Client: The target is cytochrome c2 from Rhodobacterales: MKSMSFTIAAMALFAAPAFAESHVSGDAAAGESVFNQCQACHVVTNDEGETLAGRAGRTGPNLYGIEGRTAGTVEDFRYSSSMVEAGEAGLAWNEEDFAAYTQDPTGFLREYLDDSGARGKMAFKLRSEDDAKNVYAYIVSLGGGTPMEEAEEGSGS

My starting minibinder is: QSIREFFREIAESMDKEQMLNMIEQMEEYLRNFDADDFEDDDDYYDYEFYREMREFFREYYRRVF

Backbone model:
Amino acid sequence: MKSMSFTIAAMALFAAPAFAESHVSGDAAAGESVFNQCQACHVVTNDEGETLAGRAGRTGPNLYGIEGRTAGTVEDFRYSSSMVEAGEAGLAWNEEDFAAYTQDPTGFLREYLDDSGARGKMAFKLRSEDDAKNVYAYIVSLGGGTPMEEAEEGSGS
Amino acid sequence: QSIREFFREIAESMDKEQMLNMIEQMEEYLRNFDADDFEDDDDYYDYEFYREMREFFREYYRRVF
């Protein structure tokens, strides 16, 4: 039983601990197969420079560490202005937003920003939510992510 | 390093349904491409990348599946 204890906002803290560790519900083994479609444009390269999956290029950003990462912030990749704007508005990746984004990238950005002119660079769409959650689980399993709860402690840089 | 070798490795990793999905989506992207949506030169590179990959994947699909 999770401590969905209280929403007493006046109490303890504005930051009730969100237990992000339960945010990955997909099957990572199935997700590895789904990633076969992602590797044309994406790489997963860890902080030591080891490429765990995919291939580096100009077409998509490194996905290592995507859990909890502010959208539009990978260095050496040129995002659409809409993705940068979404990150500036507070978008940080979690399973739900990743799944919605990967199923309809431009539609997700338009809704998130309330801007019918928003456009993402990623045209590819995963056709099922299960695939999206499975590949998210796979990418997260490769490491590097930061659950949202840790970002509050000023552990960020 | 060769882009054709890279496309081959990707194609070999996918089953028939994944390959069809990739081909269909690359065809949709190329059909709907609108140069007015360009923000930078990377959009042009992306268009050419999708065009080359789609051509490779259709040829692979025909030979293999």

Consultant: Every structure and outcome here is a computed prediction, with no binding measurements behind it.

Client: Does F6M+N21K+E39Q reduce the binder's affinity for the target?

Consultant: Yes, predicted affinity falls. Originally, the binder's Phe6 rests against target Ala40 and Arg55, Asn21 hydrogen-bonds to target Gln37 and Arg127, and Glu39 has no stable contact. Lysine near Arg127 could be repelled, but the variant's placement is too uncertain to tell.

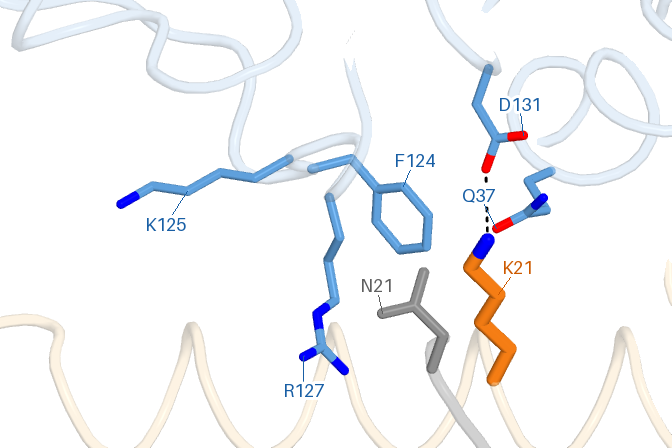
N21K near target Gln37 and Arg127, with the old side chain gray, the new one orange and target residues blue. These views use one predicted model apiece and draw its polar contacts as dashes; the discussion ignores those that don't recur across predictions.

Client: Which better describes D37F: a stronger binder than the running best, or a weaker one?

Consultant: Neither; predicted binding is equivalent. Phenylalanine gives up the salt bridge to target Arg119 but still lies against it, so that charge pair seems dispensable. We retain the starting design.

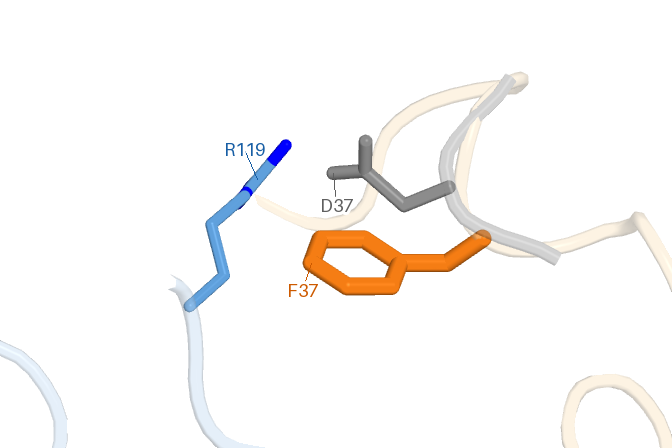
D37F beside target Arg119, with the old binder overlaid on the new pose.

Client: Would it bind better or worse after I10Y+M22N+D37N?

Consultant: Much worse, the prediction says, with no reliable placement. Ile10 originally touches target Gln39 and Ala40, Met22 touches target Gln37 and Phe124, and Asp37 pairs with Arg119. A bulky ring at 10 or a polar group at 22 could spoil that packing.

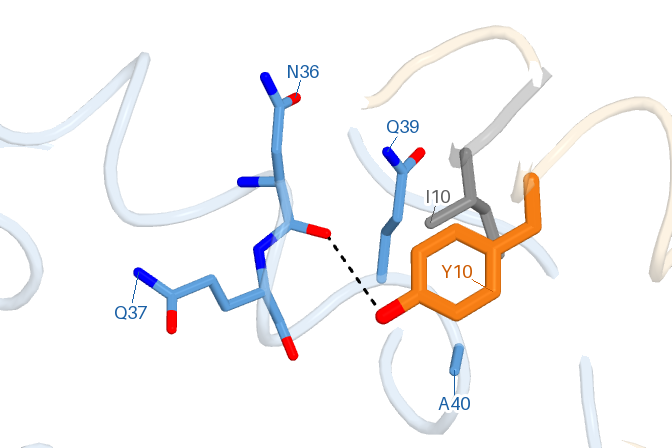
I10Y near target Gln39 and Ala40.

Client: Give me a call on Y29R+D37E+F49Y: keep, cut, or indifferent?

Consultant: Cut; modelled binding worsens. Arg29 still touches target Ala123, and Tyr49 stays on target Thr59 while adding a hydrogen bond to the target's Ala40 backbone. However, Glu37 only grazes Arg119, and binder Phe6 leaves Ala40. An extra hydrogen bond doesn't guarantee a gain.

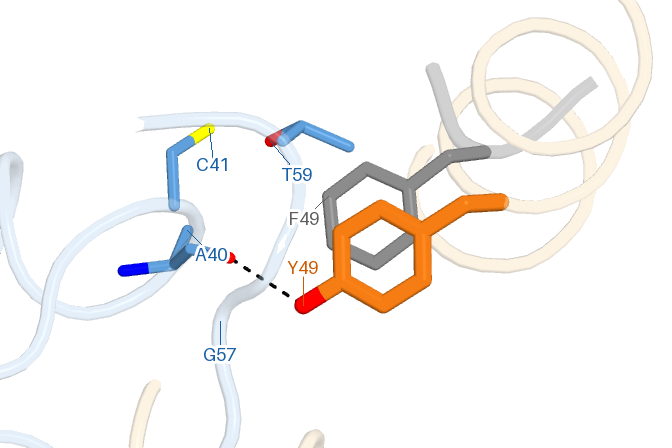
F49Y near target Ala40 and Thr59.

Client: Does S13Q+Q18N+F49T reduce affinity?

Consultant: Yes, in the prediction, and the new contacts are uncertain. In the running best, Ser13 hydrogen-bonds to target Asn36 and Gln39, Gln18 to target Ser33, and Phe49 covers Thr59. Changing side-chain length may put those partners out of register.

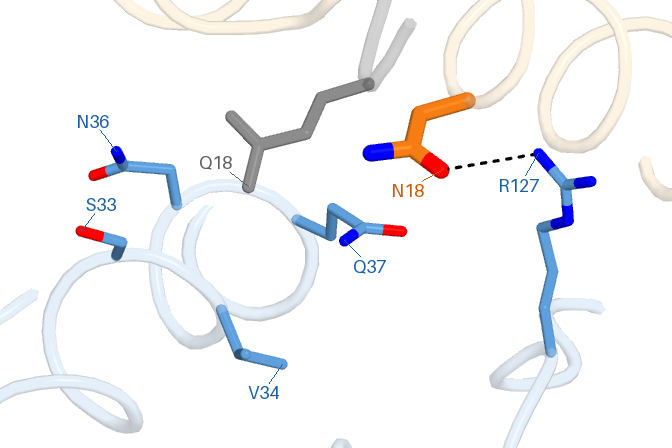
Q18N near target Ser33 and Gln37.

Client: Is E24W+Q25H+D40Q+F49A stronger or weaker than the running best?

Consultant: Neither; it is expected to bind similarly, in a shifted pose. Salt bridges from 24 to target Arg127 and from 40 to target Arg78 disappear, as does the Thr59 contact at 49. Trp24 now touches Ala123 and His25 lies along target Met122 to Phe124, perhaps compensating. None is carried forward.

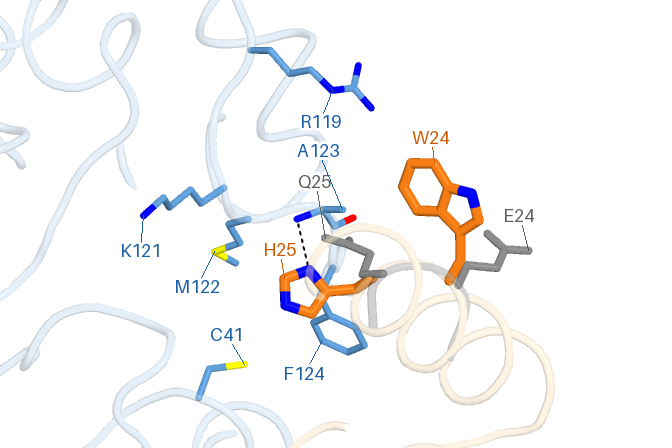
Q25H and E24W near target Met122, Ala123 and Phe124, with the old binder overlaid on the new pose.

Client: Better or worse after D42T?

Consultant: Better, by prediction, so it becomes the running best. Asp42, in the binder's third helix, formed salt bridges with target Arg58 and Lys121. Threonine instead rests against Arg78 and hydrogen-bonds to Lys121, while binder Asp43 picks up a bridge to that lysine. A small neutral residue may let this acidic stretch settle more comfortably.

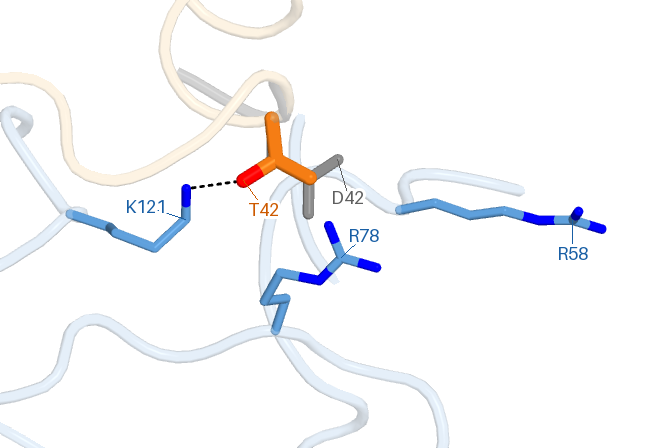
D42T among target Arg58, Arg78 and Lys121.

Client: Keep or cut M22V+E39R+D41T+F49I?

Consultant: Cut; predicted binding worsens sharply. Val22 loses target Phe124, Arg39 loses the hydrogen bonds glutamate now makes to target Ser81, and Thr41 drops a salt bridge to Arg78. Ile49 still touches Thr59. Making the binder less acidic beside basic target residues plausibly contributes.

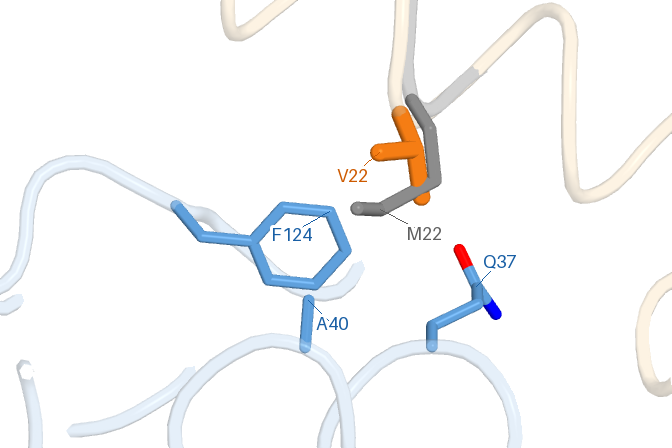
M22V near target Gln37 and Phe124.

Client: Does I10T reduce affinity?

Consultant: Yes, computed affinity drops. Ile10, in the first helix, touches target Gln39, Ala40 and Arg55 in the running best; threonine keeps only Ala40. A smaller, more polar side chain probably covers this patch less well.

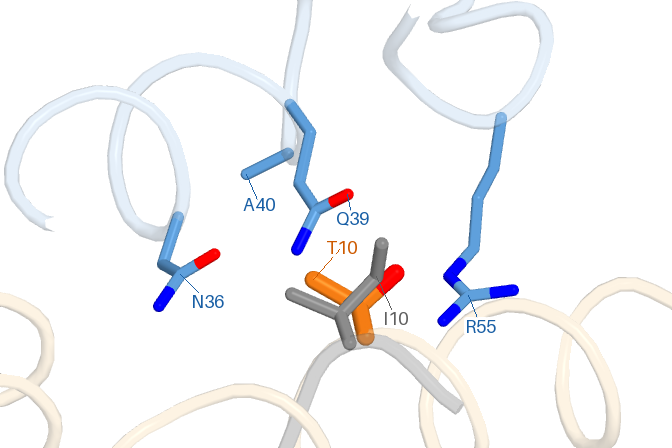
I10T near target Gln39, Ala40 and Arg55.

Client: Is M22V alone stronger or weaker?

Consultant: Weaker, as modelled. From the second helix, methionine spans target Gln37 and Phe124, whereas valine reaches only Gln37. That suggests the position needs a long, flexible hydrophobic side chain to meet the aromatic ring.

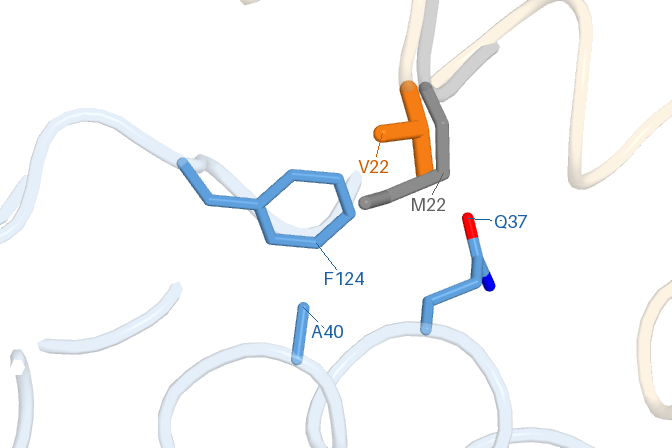
M22V alone, near target Gln37 and Phe124.

Client: Would it bind better or worse after Y29H?

Consultant: Worse, the prediction indicates. Both rings touch target Ala123, and binder Phe6, some distance away, loses target Ala56. The contacts offer no clear explanation.

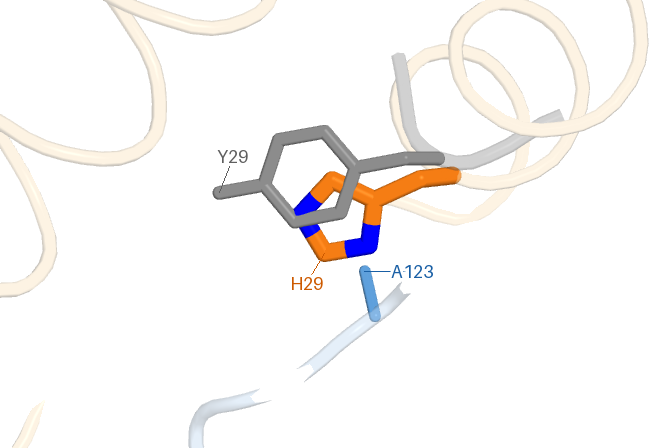
Y29H beside target Ala123.

Client: Your call on I10V+Q25S+Y29H+F33N?

Consultant: Keep all four; predicted binding improves. Val10 retains target Gln39 and Ala40 but not Arg55. Ser25 preserves glutamine's contact with Phe124 and hydrogen bond to the Lys125 backbone, and His29 stays on Ala123. Asn33 hydrogen-bonds to target Arg119, where phenylalanine had no lasting contact.

Binder Asn21, Glu28 and Tyr50 also gain polar contacts to target Lys125 or Lys121. No single mutation can be credited, and since Y29H was unfavorable alone, it may be a passenger or depend on its neighbors.

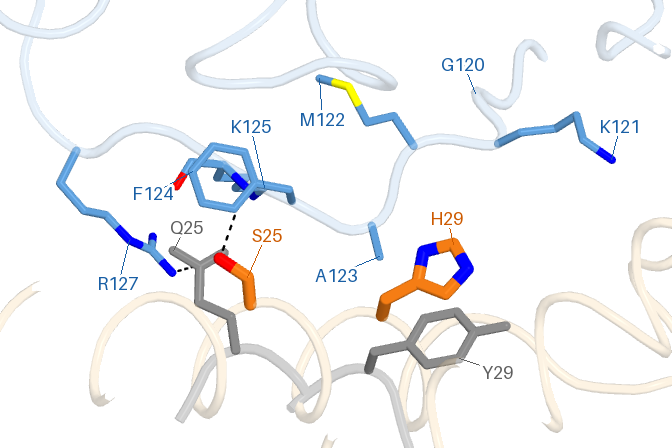
Q25S and Y29H near target Ala123, Phe124 and Lys125.

Client: Does E17D reduce affinity?

Consultant: No, predicted affinity is about unchanged. Glu17 has no consistent partner in the running best, and aspartate only brushes target Arg127, so little seems at stake. Glu17 stays.

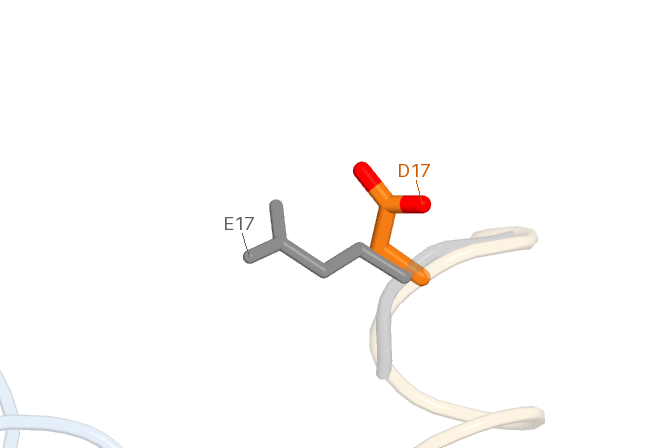
E17D, with no target residue close enough to draw.

Client: Is Q18P a stronger binder or a weaker one?

Consultant: A weaker one, by prediction. Proline still touches target Gln37 but cannot make glutamine's hydrogen bond to the Ser33 backbone, and binder Asn21 loses its bond to Gln37. This small polar network appears to matter.

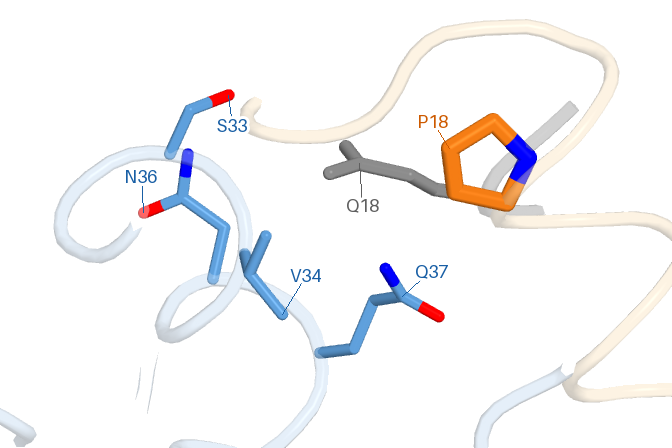
Q18P near target Ser33 and Gln37.

Client: Better or worse after Q18N+D40L+Y50I?

Consultant: Far worse, as computed. Asn18 bonds to target Gln37 in place of Ser33. Leu40 trades the Arg78 salt bridge for contact with target Ser80, and Ile50 keeps Ala123 but lacks tyrosine's hydroxyl for the Lys121 backbone. These polar losses may add up.

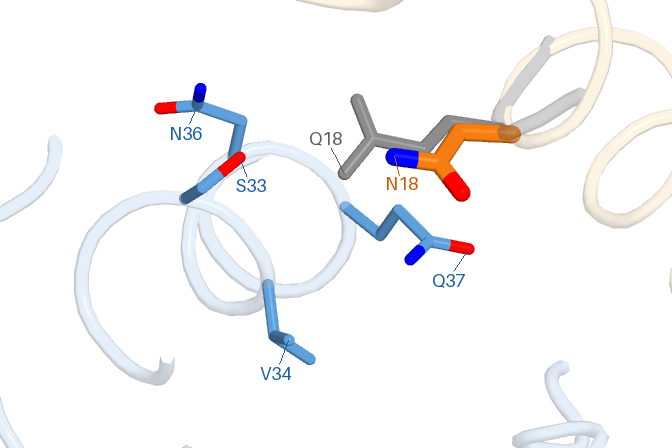
Q18N beside target Ser33 and Gln37.

Client: Keep, cut, or indifferent on T42E?

Consultant: Cut; expected binding worsens greatly. Glutamate still touches target Arg78, but threonine's hydrogen bond to Lys121 goes, along with binder Asp43's bridge to it. Both acids at 42 trail threonine, perhaps because the surrounding binder residues already supply enough negative charge.

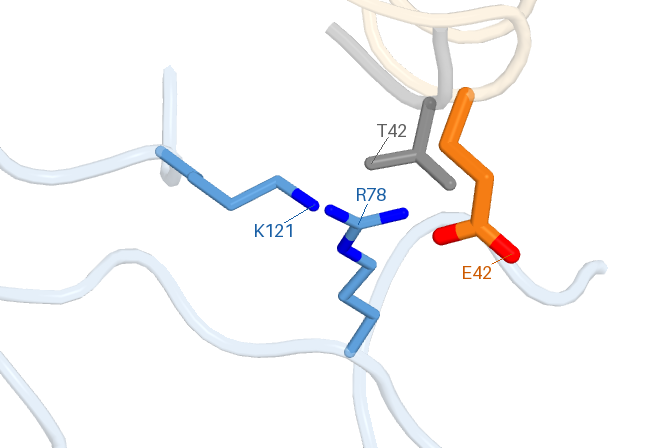
T42E near target Arg78 and Lys121.

Client: Does F6H+S13T+D46L reduce affinity?

Consultant: No, it raises predicted affinity, and all three join the running best. His6 keeps target Ala40 and Ala56, gives up Arg55 and adds a hydrogen bond to the Ala40 backbone. Thr13 preserves serine's bonds to Asn36 and Gln39.

Leu46 stays on target Thr59 and packs against Lys121 in place of aspartate's salt bridge, while binder Asp40 gains a bridge to that lysine. Lysine's hydrocarbon stem can suit a nonpolar neighbor, though the three contributions can't be separated.

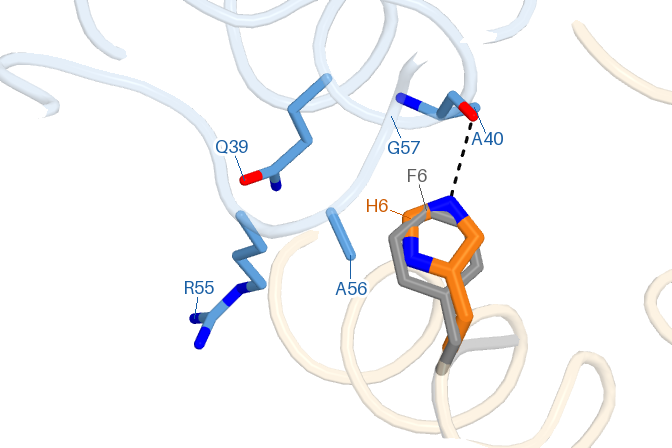
F6H near target Ala40, Arg55 and Ala56.

Client: Is L46V stronger or weaker?

Consultant: Weaker, in the model. Leucine sits against target Thr59 and Lys121, while valine scarcely reaches either. Being hydrophobic is apparently not enough without the length.

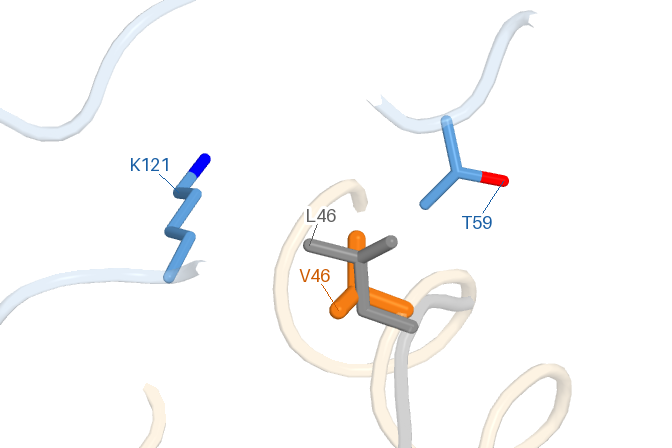
L46V near target Thr59 and Lys121.

Client: Would it bind better or worse after Q18I+N32Y+E39M+Y50V?

Consultant: Much worse, according to the prediction. Every position loses hydrogen bonding to the target: 18 to Ser33, 32 to Arg119, 39 to Ser81, and 50 to the Lys121 and Ala123 backbones. Ile18 and Val50 still touch Gln37 and Ala123 respectively, but that packing seems a poor substitute.

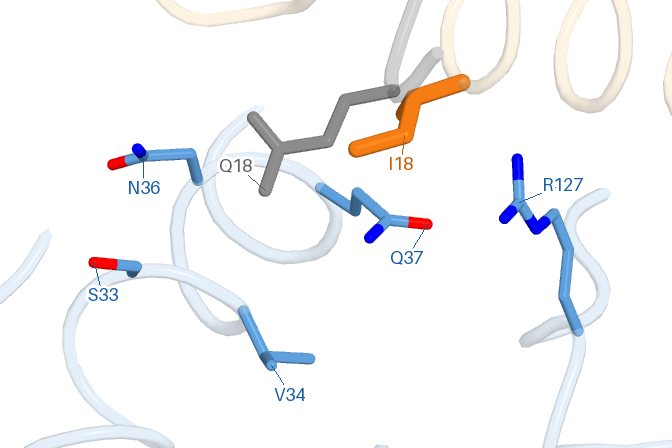
Q18I near target Ser33 and Gln37.

Client: Which design is best overall?

Consultant: The one carrying F6H+I10V+S13T+Q25S+Y29H+F33N+D42T+D46L. It is predicted to bind far better than the start, with a confidently modelled interface: QSIREHFREVAETMDKEQMLNMIESMEEHLRNNDADDFEDDTDYYLYEFYREMREFFREYYRRVF

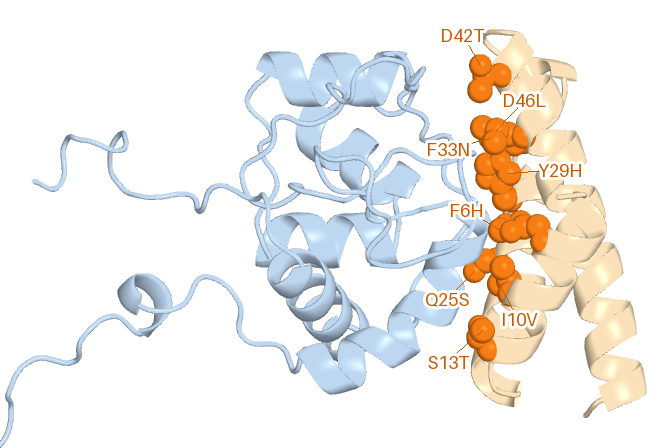
The final complex, with the target pale blue, the binder pale orange and side chains that differ from the start as orange spheres.

Client: What does this target want from a binder?

Consultant: The predictions favor well-fitted nonpolar contacts among hydrogen bonds. Single mutations give the clearest support: long hydrophobic Met22 reaching target Phe124, Leu46 against target Thr59 and Lys121, small neutral Thr42 beside Lys121, and Gln18 bonding to target Ser33. Position 10 favors a modest nonpolar side chain, isoleucine or valine, over target Ala40.

With less isolated evidence, they favor binder His6, Ser25 and Tyr50 bonding to the target's backbone, Thr13 and Asn21 meeting target Asn36 to Gln39, and Asn33 meeting Arg119. Binder acids at 24, 28, 39, 40 and 43 face target Arg127, Lys125, Ser81, Arg78 and Lys121, although not every salt bridge appears necessary.

They argue against shortening 22 or 46 to valine, threonine at 10, proline at 18, an acid at 42, and swapping several hydrogen-bonding residues for hydrophobic ones at once.